Tuning a minibinder against a beta/gamma crystallin

The target was a beta/gamma crystallin from Allokutzneria, possibly just one domain of the protein, and the binder was a 94-residue minibinder.

Target sequence: MKTVRAAAAVAVSLGLVLAGTPASAAPRLNCVKTKDSSEFLGRRAHAENTCAGTVSVKFVIDFDFDSDWRDVARGKKTSWGYQPLKARLDKVLIKYKGKDYVNEH

Starting design: SLEEEYEKLLEELVEMLKKAYEELKDSDDFDEEIRKRIIEFFEKKYGKEVVKENLKITFKDDDEDDEYNIIITIGIGGFGFPFRFPLPRPKKHQ

Here is the predicted structure of the unmutated complex.
Amino acid sequence: MKTVRAAAAVAVSLGLVLAGTPASAAPRLNCVKTKDSSEFLGRRAHAENTCAGTVSVKFVIDFDFDSDWRDVARGKKTSWGYQPLKARLDKVLIKYKGKDYVNEH
Amino acid sequence: SLEEEYEKLLEELVEMLKKAYEELKDSDDFDEEIRKRIIEFFEKKYGKEVVKENLKITFKDDDEDDEYNIIITIGIGGFGFPFRFPLPRPKKHQ
């Protein structure tokens, strides 16, 4: 577990946990290729949609801003920047054809 | 150490920015209001003279990546390194 996220997520997010986190983990969606990489002014999370239809993705970042949900059409990509100090890509939340998926990182 | 102090500064700045974003994201004056919050943050830490001479704040709207970036530089004698803080696009920039 990421240490800084744990302090904020556990203590402050007691309300978020009580507000109904899912009971079971969502599966990975392998037709959405997700990764992160270094760049000049920070780091960047990437999602490439190789699925047959449009997905929605949200990048969840430890110790920096999460992205909004954004739609990614078939064959397209999206990305999200974050700071290089302590911040890390935690997971990518994905919606596809009415189902929820999580690509863990 | 200088590194530990810098990391603490960035952590505090990110937390302030997250709070400010939630308060300001629907404002017609987002850019000016969040600029004021950033200026106040650094003035409390370093005083008005240091901020006047050394703080730069730039806004960049990145349509390709669907993010709104705040670029903040603070440093003595112009040697500051810029830091980019991406945010979800506020309502004014949607």

The structures and binding effects described here may be plausible, but all were computed and none measured.

The starting design laid its first helix against target loops bearing Asp64, Phe65, Leu85 and Lys86. Its third strand ran along the target from Trp80 to Gln83, while acidic residues around its second strand faced the target's Arg44 and Arg70. Each variant was made from the best design so far, called the template.

1. The first variant combined p.Glu11Asp and p.Val14Ala in the first helix with p.Pro82Glu in the third strand. Glu11 had formed a salt bridge with target Lys86, Val14 had rested on target Asp64, and Pro82 had grazed target Leu41. It ranked lower, with no reliable pose. Shorter helix side chains may have lost their reach, though the new charge could also be responsible.

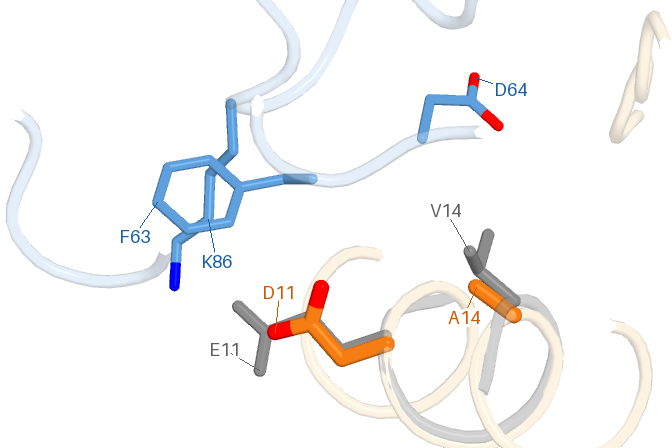
The changes p.Glu11Asp and p.Val14Ala, with old side chains in gray, new ones in orange, and target Phe63, Asp64 and Lys86 in blue. Here and below, any dashes link polar atoms that lie close in one sampled model; the discussion ignores those that don't recur across predictions.

2. Next came p.Leu17Ile, p.Phe85Gln and p.Pro88Tyr. On the target, helical Leu17 had touched Phe65, the strand's Phe85 had touched Gln83, and the loop's Pro88 had touched Asp68 and Trp80. The set was predicted to be harmful, and its placement was uncertain. Tyrosine might not fit where compact proline sat.

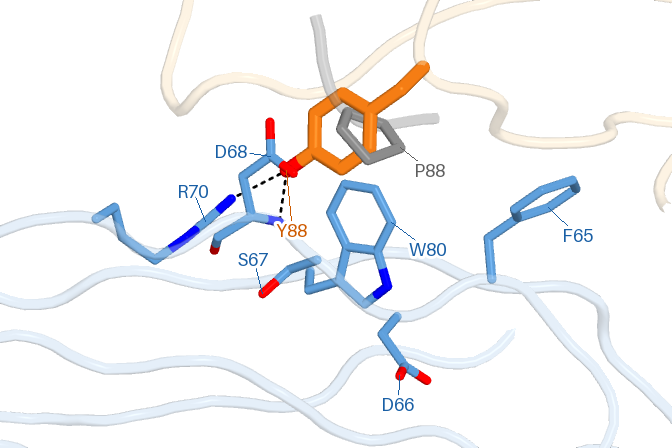
The change p.Pro88Tyr near target Phe65, Asp68 and Trp80.

3. This variant paired p.Glu67Gln with p.Leu87Asn. In the second strand, Glu67 had made a salt bridge to target Arg44, lain against Trp80 and hydrogen-bonded to the Gly81 backbone; in the loop after the third strand, Leu87 had leaned on target Phe65. The pair ranked lower and left the pose unsettled. Losing either the charge or the greasy contact could explain that.

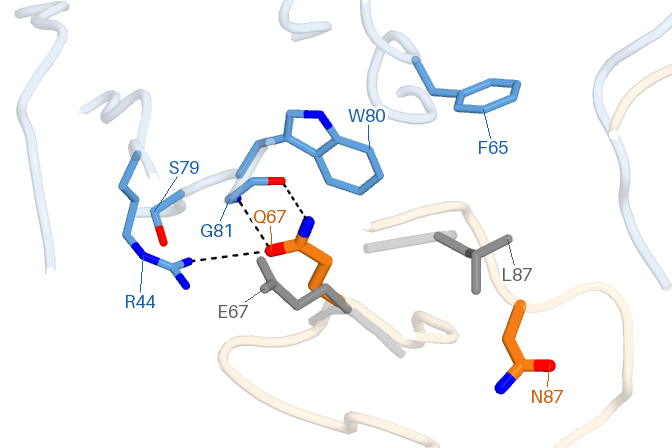
The changes p.Glu67Gln and p.Leu87Asn with target Arg44, Phe65 and Trp80.

4. With p.Glu67Phe and p.Pro88Val, two binder residues that had touched target Trp80 were replaced. The prediction was harmful, with no dependable docking. Phenylalanine cannot form a salt bridge with target Arg44, and valine may have loosened the loop.

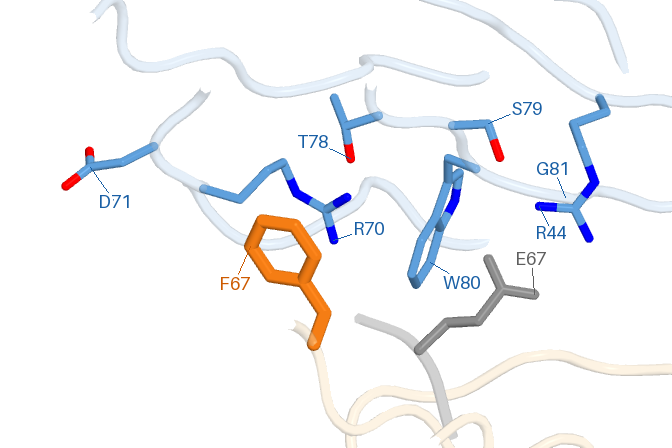
The change p.Glu67Phe among target Arg44, Arg70 and Trp80.

5. Here p.Glu7Lys and p.Tyr21Met altered the helix, and p.Phe83Tyr the third strand. Glu7 had brushed target Leu85 and Lys86, Tyr21 had pressed on target Phe65, and Phe83 had skimmed target Gln83. The variant ranked lower, without a clear binding mode. Repulsion from target Lys86 and the loss of an aromatic partner for Phe65 are both candidates.

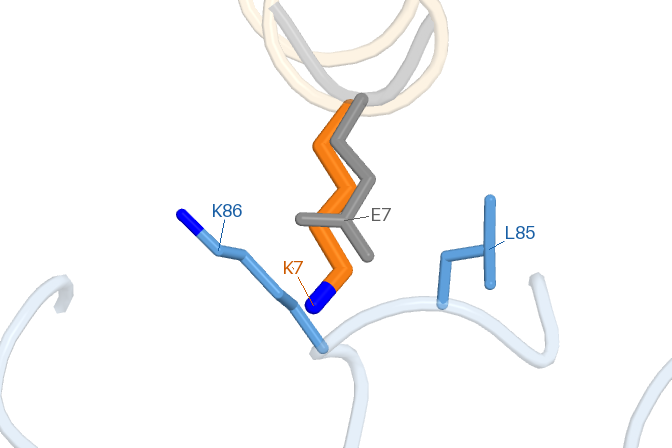
The change p.Glu7Lys beside target Leu85 and Lys86.

6. The changes p.Leu87Asp and p.Pro88Gly rewrote the binder loop that had covered target Phe65, Asp68 and Trp80. They were predicted to be harmful, and no convincing complex emerged. Acid beside an aspartate-rich target loop, together with glycine's flexibility, probably suited this patch poorly.

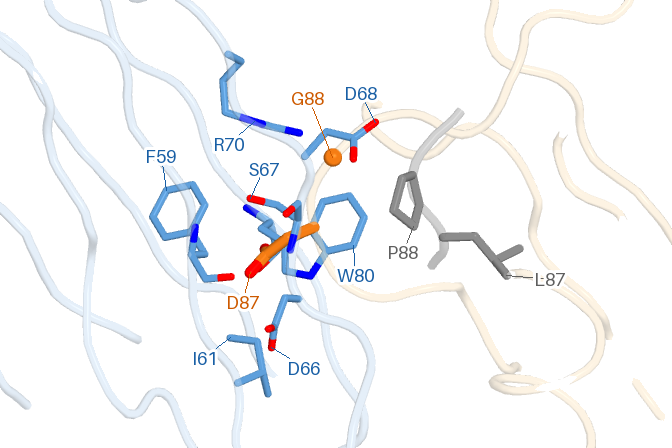
The changes p.Pro88Gly and p.Leu87Asp near target Asp66, Asp68 and Trp80.

7. In this variant, p.Lys18Glu joined p.Phe85Trp. From the helix, Lys18 had lain across target Asp64 and Phe65 and hydrogen-bonded to the Asp64 backbone, while Phe85 had met target Gln83. It ranked lower and could not be placed with confidence. Glutamate may have been repelled by target Asp64, or tryptophan may have been too bulky.

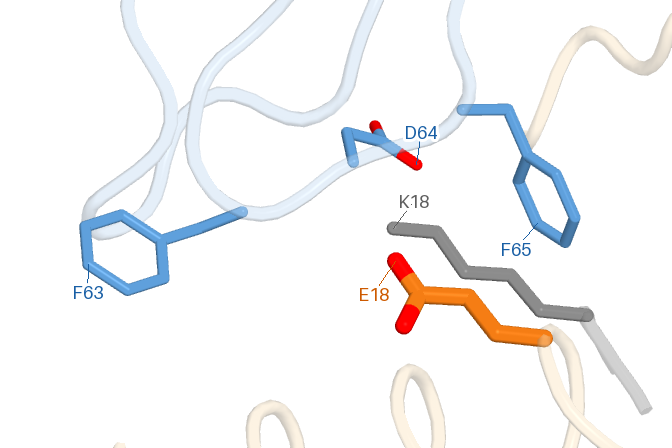
The change p.Lys18Glu facing target Asp64 and Phe65.

8. The third strand took p.Phe81Met, p.Phe83Met and p.Arg84Phe. Phe81 had contacted target Leu41, and Phe83 had just reached target Gln83. Arg84 had paired with target Glu39 and bonded through its backbone to Gln83, but sat near the like-charged Arg44. The combination was predicted to be harmful, its pose doubtful. Reshaping so much of the strand may have disturbed its fit.

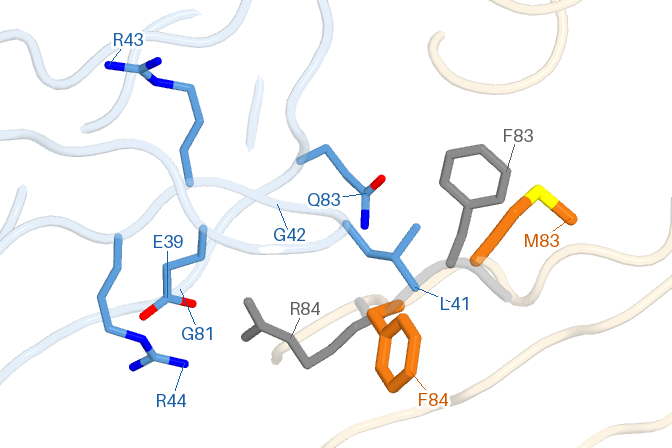
The changes p.Arg84Phe and p.Phe83Met near target Glu39, Leu41, Arg44 and Gln83.

9. Then p.Lys18Val and p.Phe83Leu replaced the lysine spanning target Asp64 and Phe65 and the ring at the edge of target Gln83. The result ranked lower, with no trustworthy pose. Valine lacks lysine's reach and amino group, which may have mattered, though the strand change cannot be excluded.

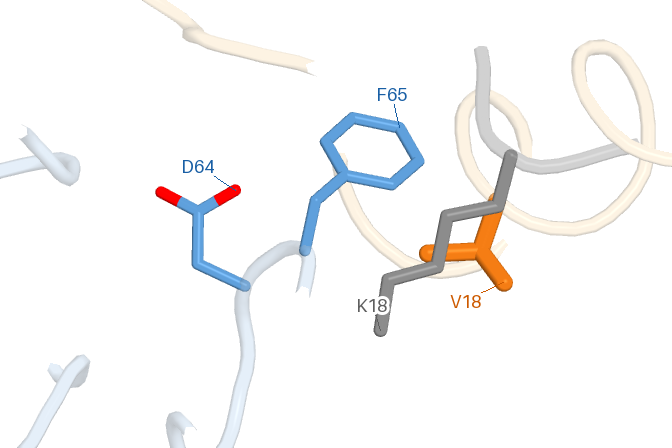
The change p.Lys18Val next to target Asp64 and Phe65.

10. The pair p.Glu67Ala and p.Leu87Ile changed the binder's partners for target Arg44 and Phe65, respectively. It was predicted to be harmful, and the docking was uncertain. Isoleucine kept the loop hydrophobic, so the missing carboxylate seems the likelier cause.

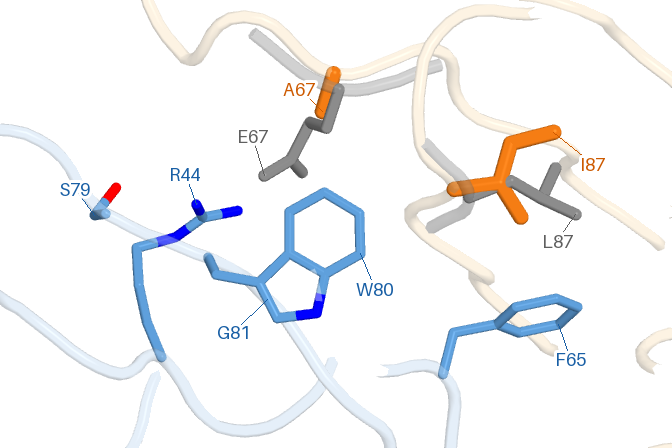
The changes p.Glu67Ala and p.Leu87Ile with target Arg44, Phe65 and Trp80.

11. On its own, p.Glu67Asp shortened the side chain that had reached target Arg44, Trp80 and Gly81. It ranked lower, yielding no reliable complex. Since the charge was preserved, glutamate's length apparently mattered here.

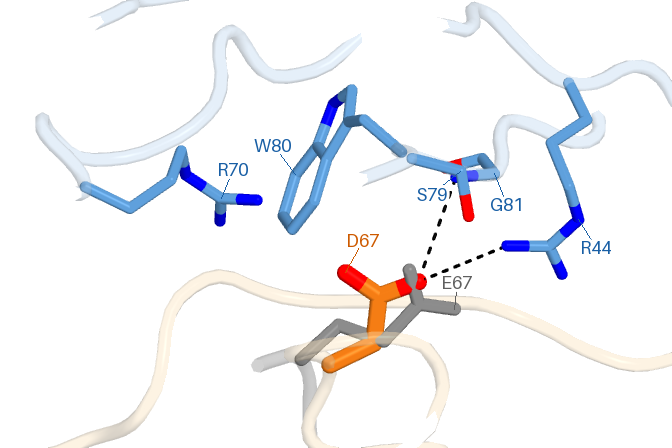
The change p.Glu67Asp near target Arg44, Trp80 and Gly81.

12. Another single change, p.Leu87Lys, replaced the loop leucine resting on target Phe65. It was predicted to be harmful, with the binder's position unresolved. That aromatic ring probably favors an uncharged, hydrophobic neighbor.

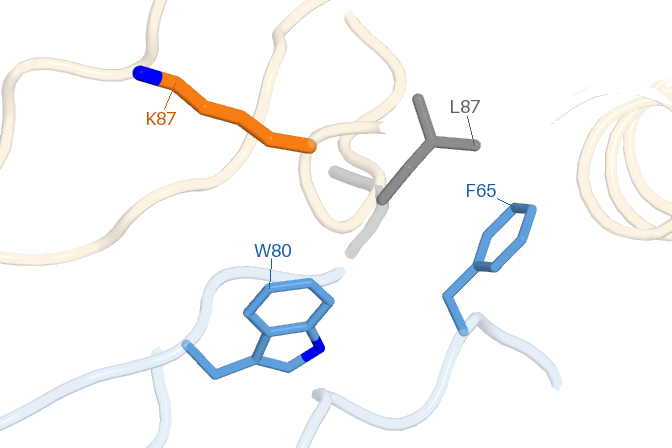
The change p.Leu87Lys beside target Phe65 and Trp80.

13. Within the third strand, p.Pro82Ile and p.Phe85His replaced a faint contact with target Leu41 and a firmer one with target Gln83. The variant ranked higher and became the template. Ile82 still only grazed Leu41, and His85 lightly touched target Asp64 and Gln83. Binder Glu7 settled onto target Pro84 and Leu85, bonding to the latter's backbone. Meanwhile binder Leu10, Asp65 and Pro88 lost their contacts with target Leu85, Arg44 and Asp68, respectively. Isoleucine suits a strand better than proline does, and histidine offers a polar ring to a polar site, but neither can be credited alone.

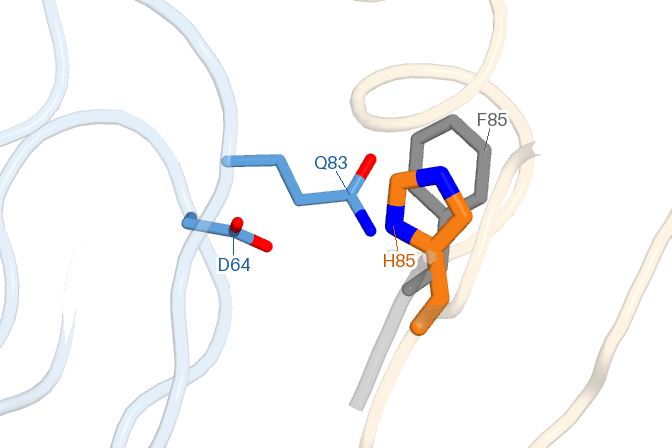
The change p.Phe85His near target Asp64 and Gln83.

14. In the second strand, p.Asp66Glu lengthened a residue that now only skimmed target Arg70 and Trp80. The change ranked lower. Glu66 gained a salt bridge with Arg70, but the binder shifted: its Glu7 lost contact with target Pro84 and the Leu85 backbone, and its Arg84 lost the backbone bond to target Gln83. The new ion pair seems to have cost more than it returned.

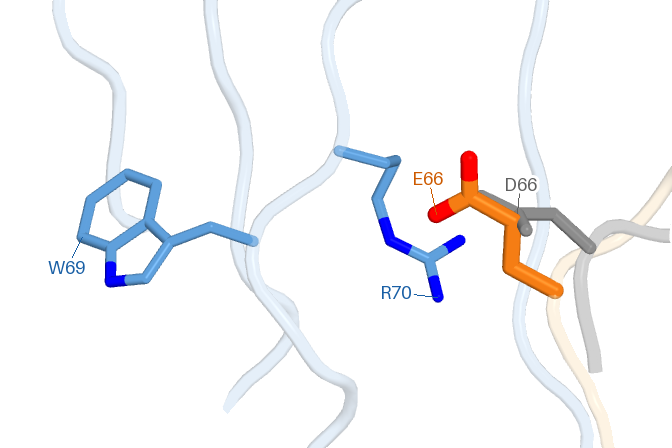
The change p.Asp66Glu beside target Trp69 and Arg70.

15. The change p.Lys60Glu reversed a charge in the first strand, at a position with no lasting target contact. It ranked far higher and was carried forward. Glu60 stayed clear of the target too, but binder Pro88 and the Arg89 backbone engaged target Asp68, while binder Glu67 left target Trp80. These contacts do not readily explain so large a gain; an effect on the binder's fold or overall charge is possible.

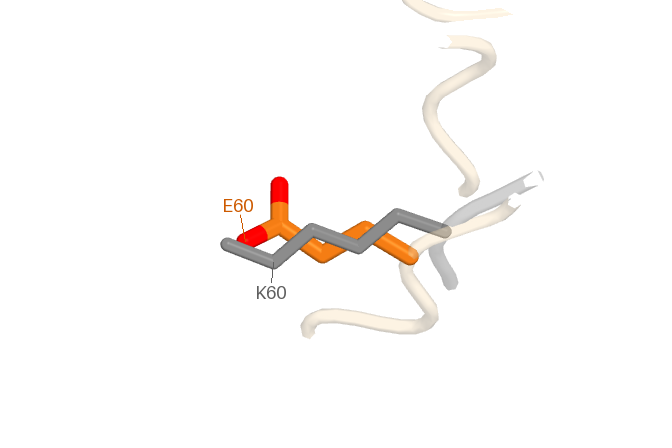
The change p.Lys60Glu, with no target residue close enough to show.

16. Near the start of the helix, p.Leu2Glu replaced another residue lacking steady target contact. It was predicted to be harmless, ranking about level, and the template stayed. Glu2 found no partner either, although binder His85 moved against target Gln83.

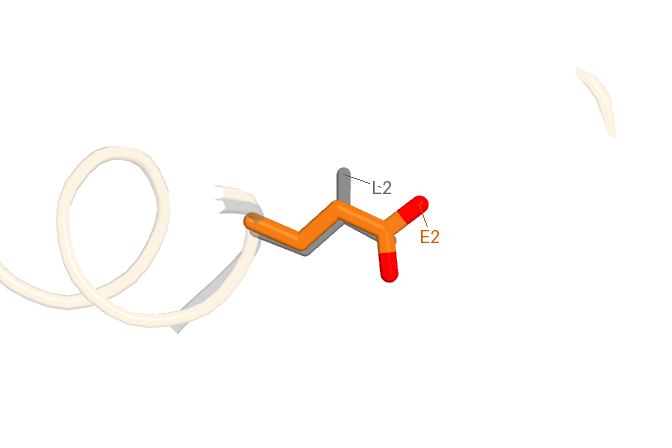
The change p.Leu2Glu, with no target residue near enough to draw.

17. This time p.Leu2Glu came with p.Glu11Leu and p.Arg84Val. Leu2 had been clear of the target, Glu11 had held its salt bridge to target Lys86, and Arg84 now only brushed target Leu41 and Gln83. The set was predicted to be helpful and became the template. Leu11 rested on target Pro84, while Val84 met target Leu41 and made a backbone bond to Gln83. Binder Glu7 also bonded to the target's Lys86 backbone. Since p.Leu2Glu alone had been neutral, the gain probably came from one or both new hydrophobic contacts.

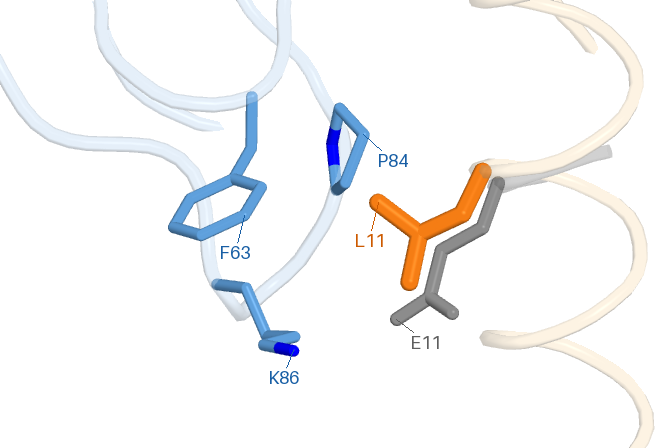
The change p.Glu11Leu near target Phe63, Pro84 and Lys86.

18. With p.Glu3Leu, a helix residue that had grazed target Leu85 became hydrophobic. The ranking was essentially unchanged, and the change was not kept. Leu3 did settle against Leu85, but this contact was perhaps too peripheral to matter.

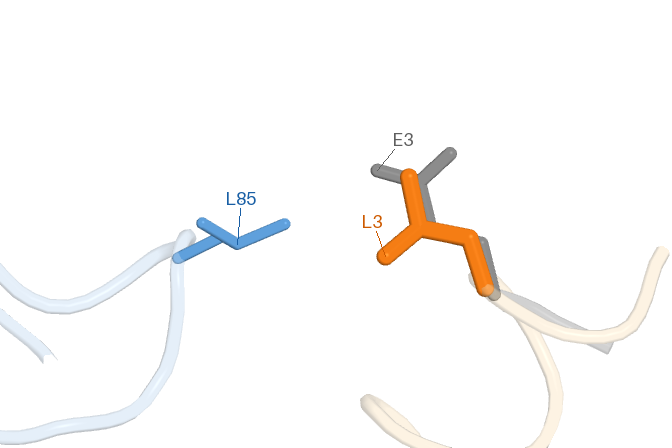
The change p.Glu3Leu beside target Leu85.

The best design was variant 17, carrying p.Leu2Glu, p.Glu11Leu, p.Lys60Glu, p.Pro82Ile, p.Arg84Val and p.Phe85His. It ranked far higher than the start, with a confidently predicted interface.

Final design: SEEEEYEKLLLELVEMLKKAYEELKDSDDFDEEIRKRIIEFFEKKYGKEVVKENLKITFEDDDEDDEYNIIITIGIGGFGFIFVHPLPRPKKHQ

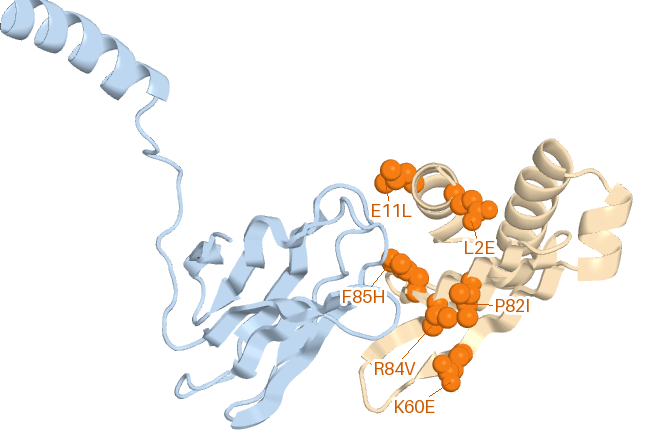
The final complex, with the target in pale blue, the binder in pale orange and the changed side chains as orange spheres.

For this target, the predictions favor enclosing its Phe65 with hydrophobic surface, supplied by binder Leu17, Tyr21, Leu87 and Pro88, while binder Lys18 and His85 hydrogen-bond to the neighboring Asp64. Target Pro84 suits aliphatic helix residues at binder positions 10, 11 and 14, with Glu7 bonding to the target backbone just beyond. Target Leu41 suits the branched Ile82 and Val84, whose backbones pair with target Gln83, and binder Pro86 and Pro88 cover target Trp80. A full-length glutamate is favored at binder position 67, opposite target Arg44, and also at position 60, away from the interface.

The predictions argue against shortening binder Glu67, putting a charge at position 87 or lengthening Asp66. Replacing binder Lys18 or Pro88 also looks risky, though each was changed only alongside other residues. Salt bridges were best judged by the whole interface: one variant gained a bridge and ranked lower, while another gave one up and ranked higher.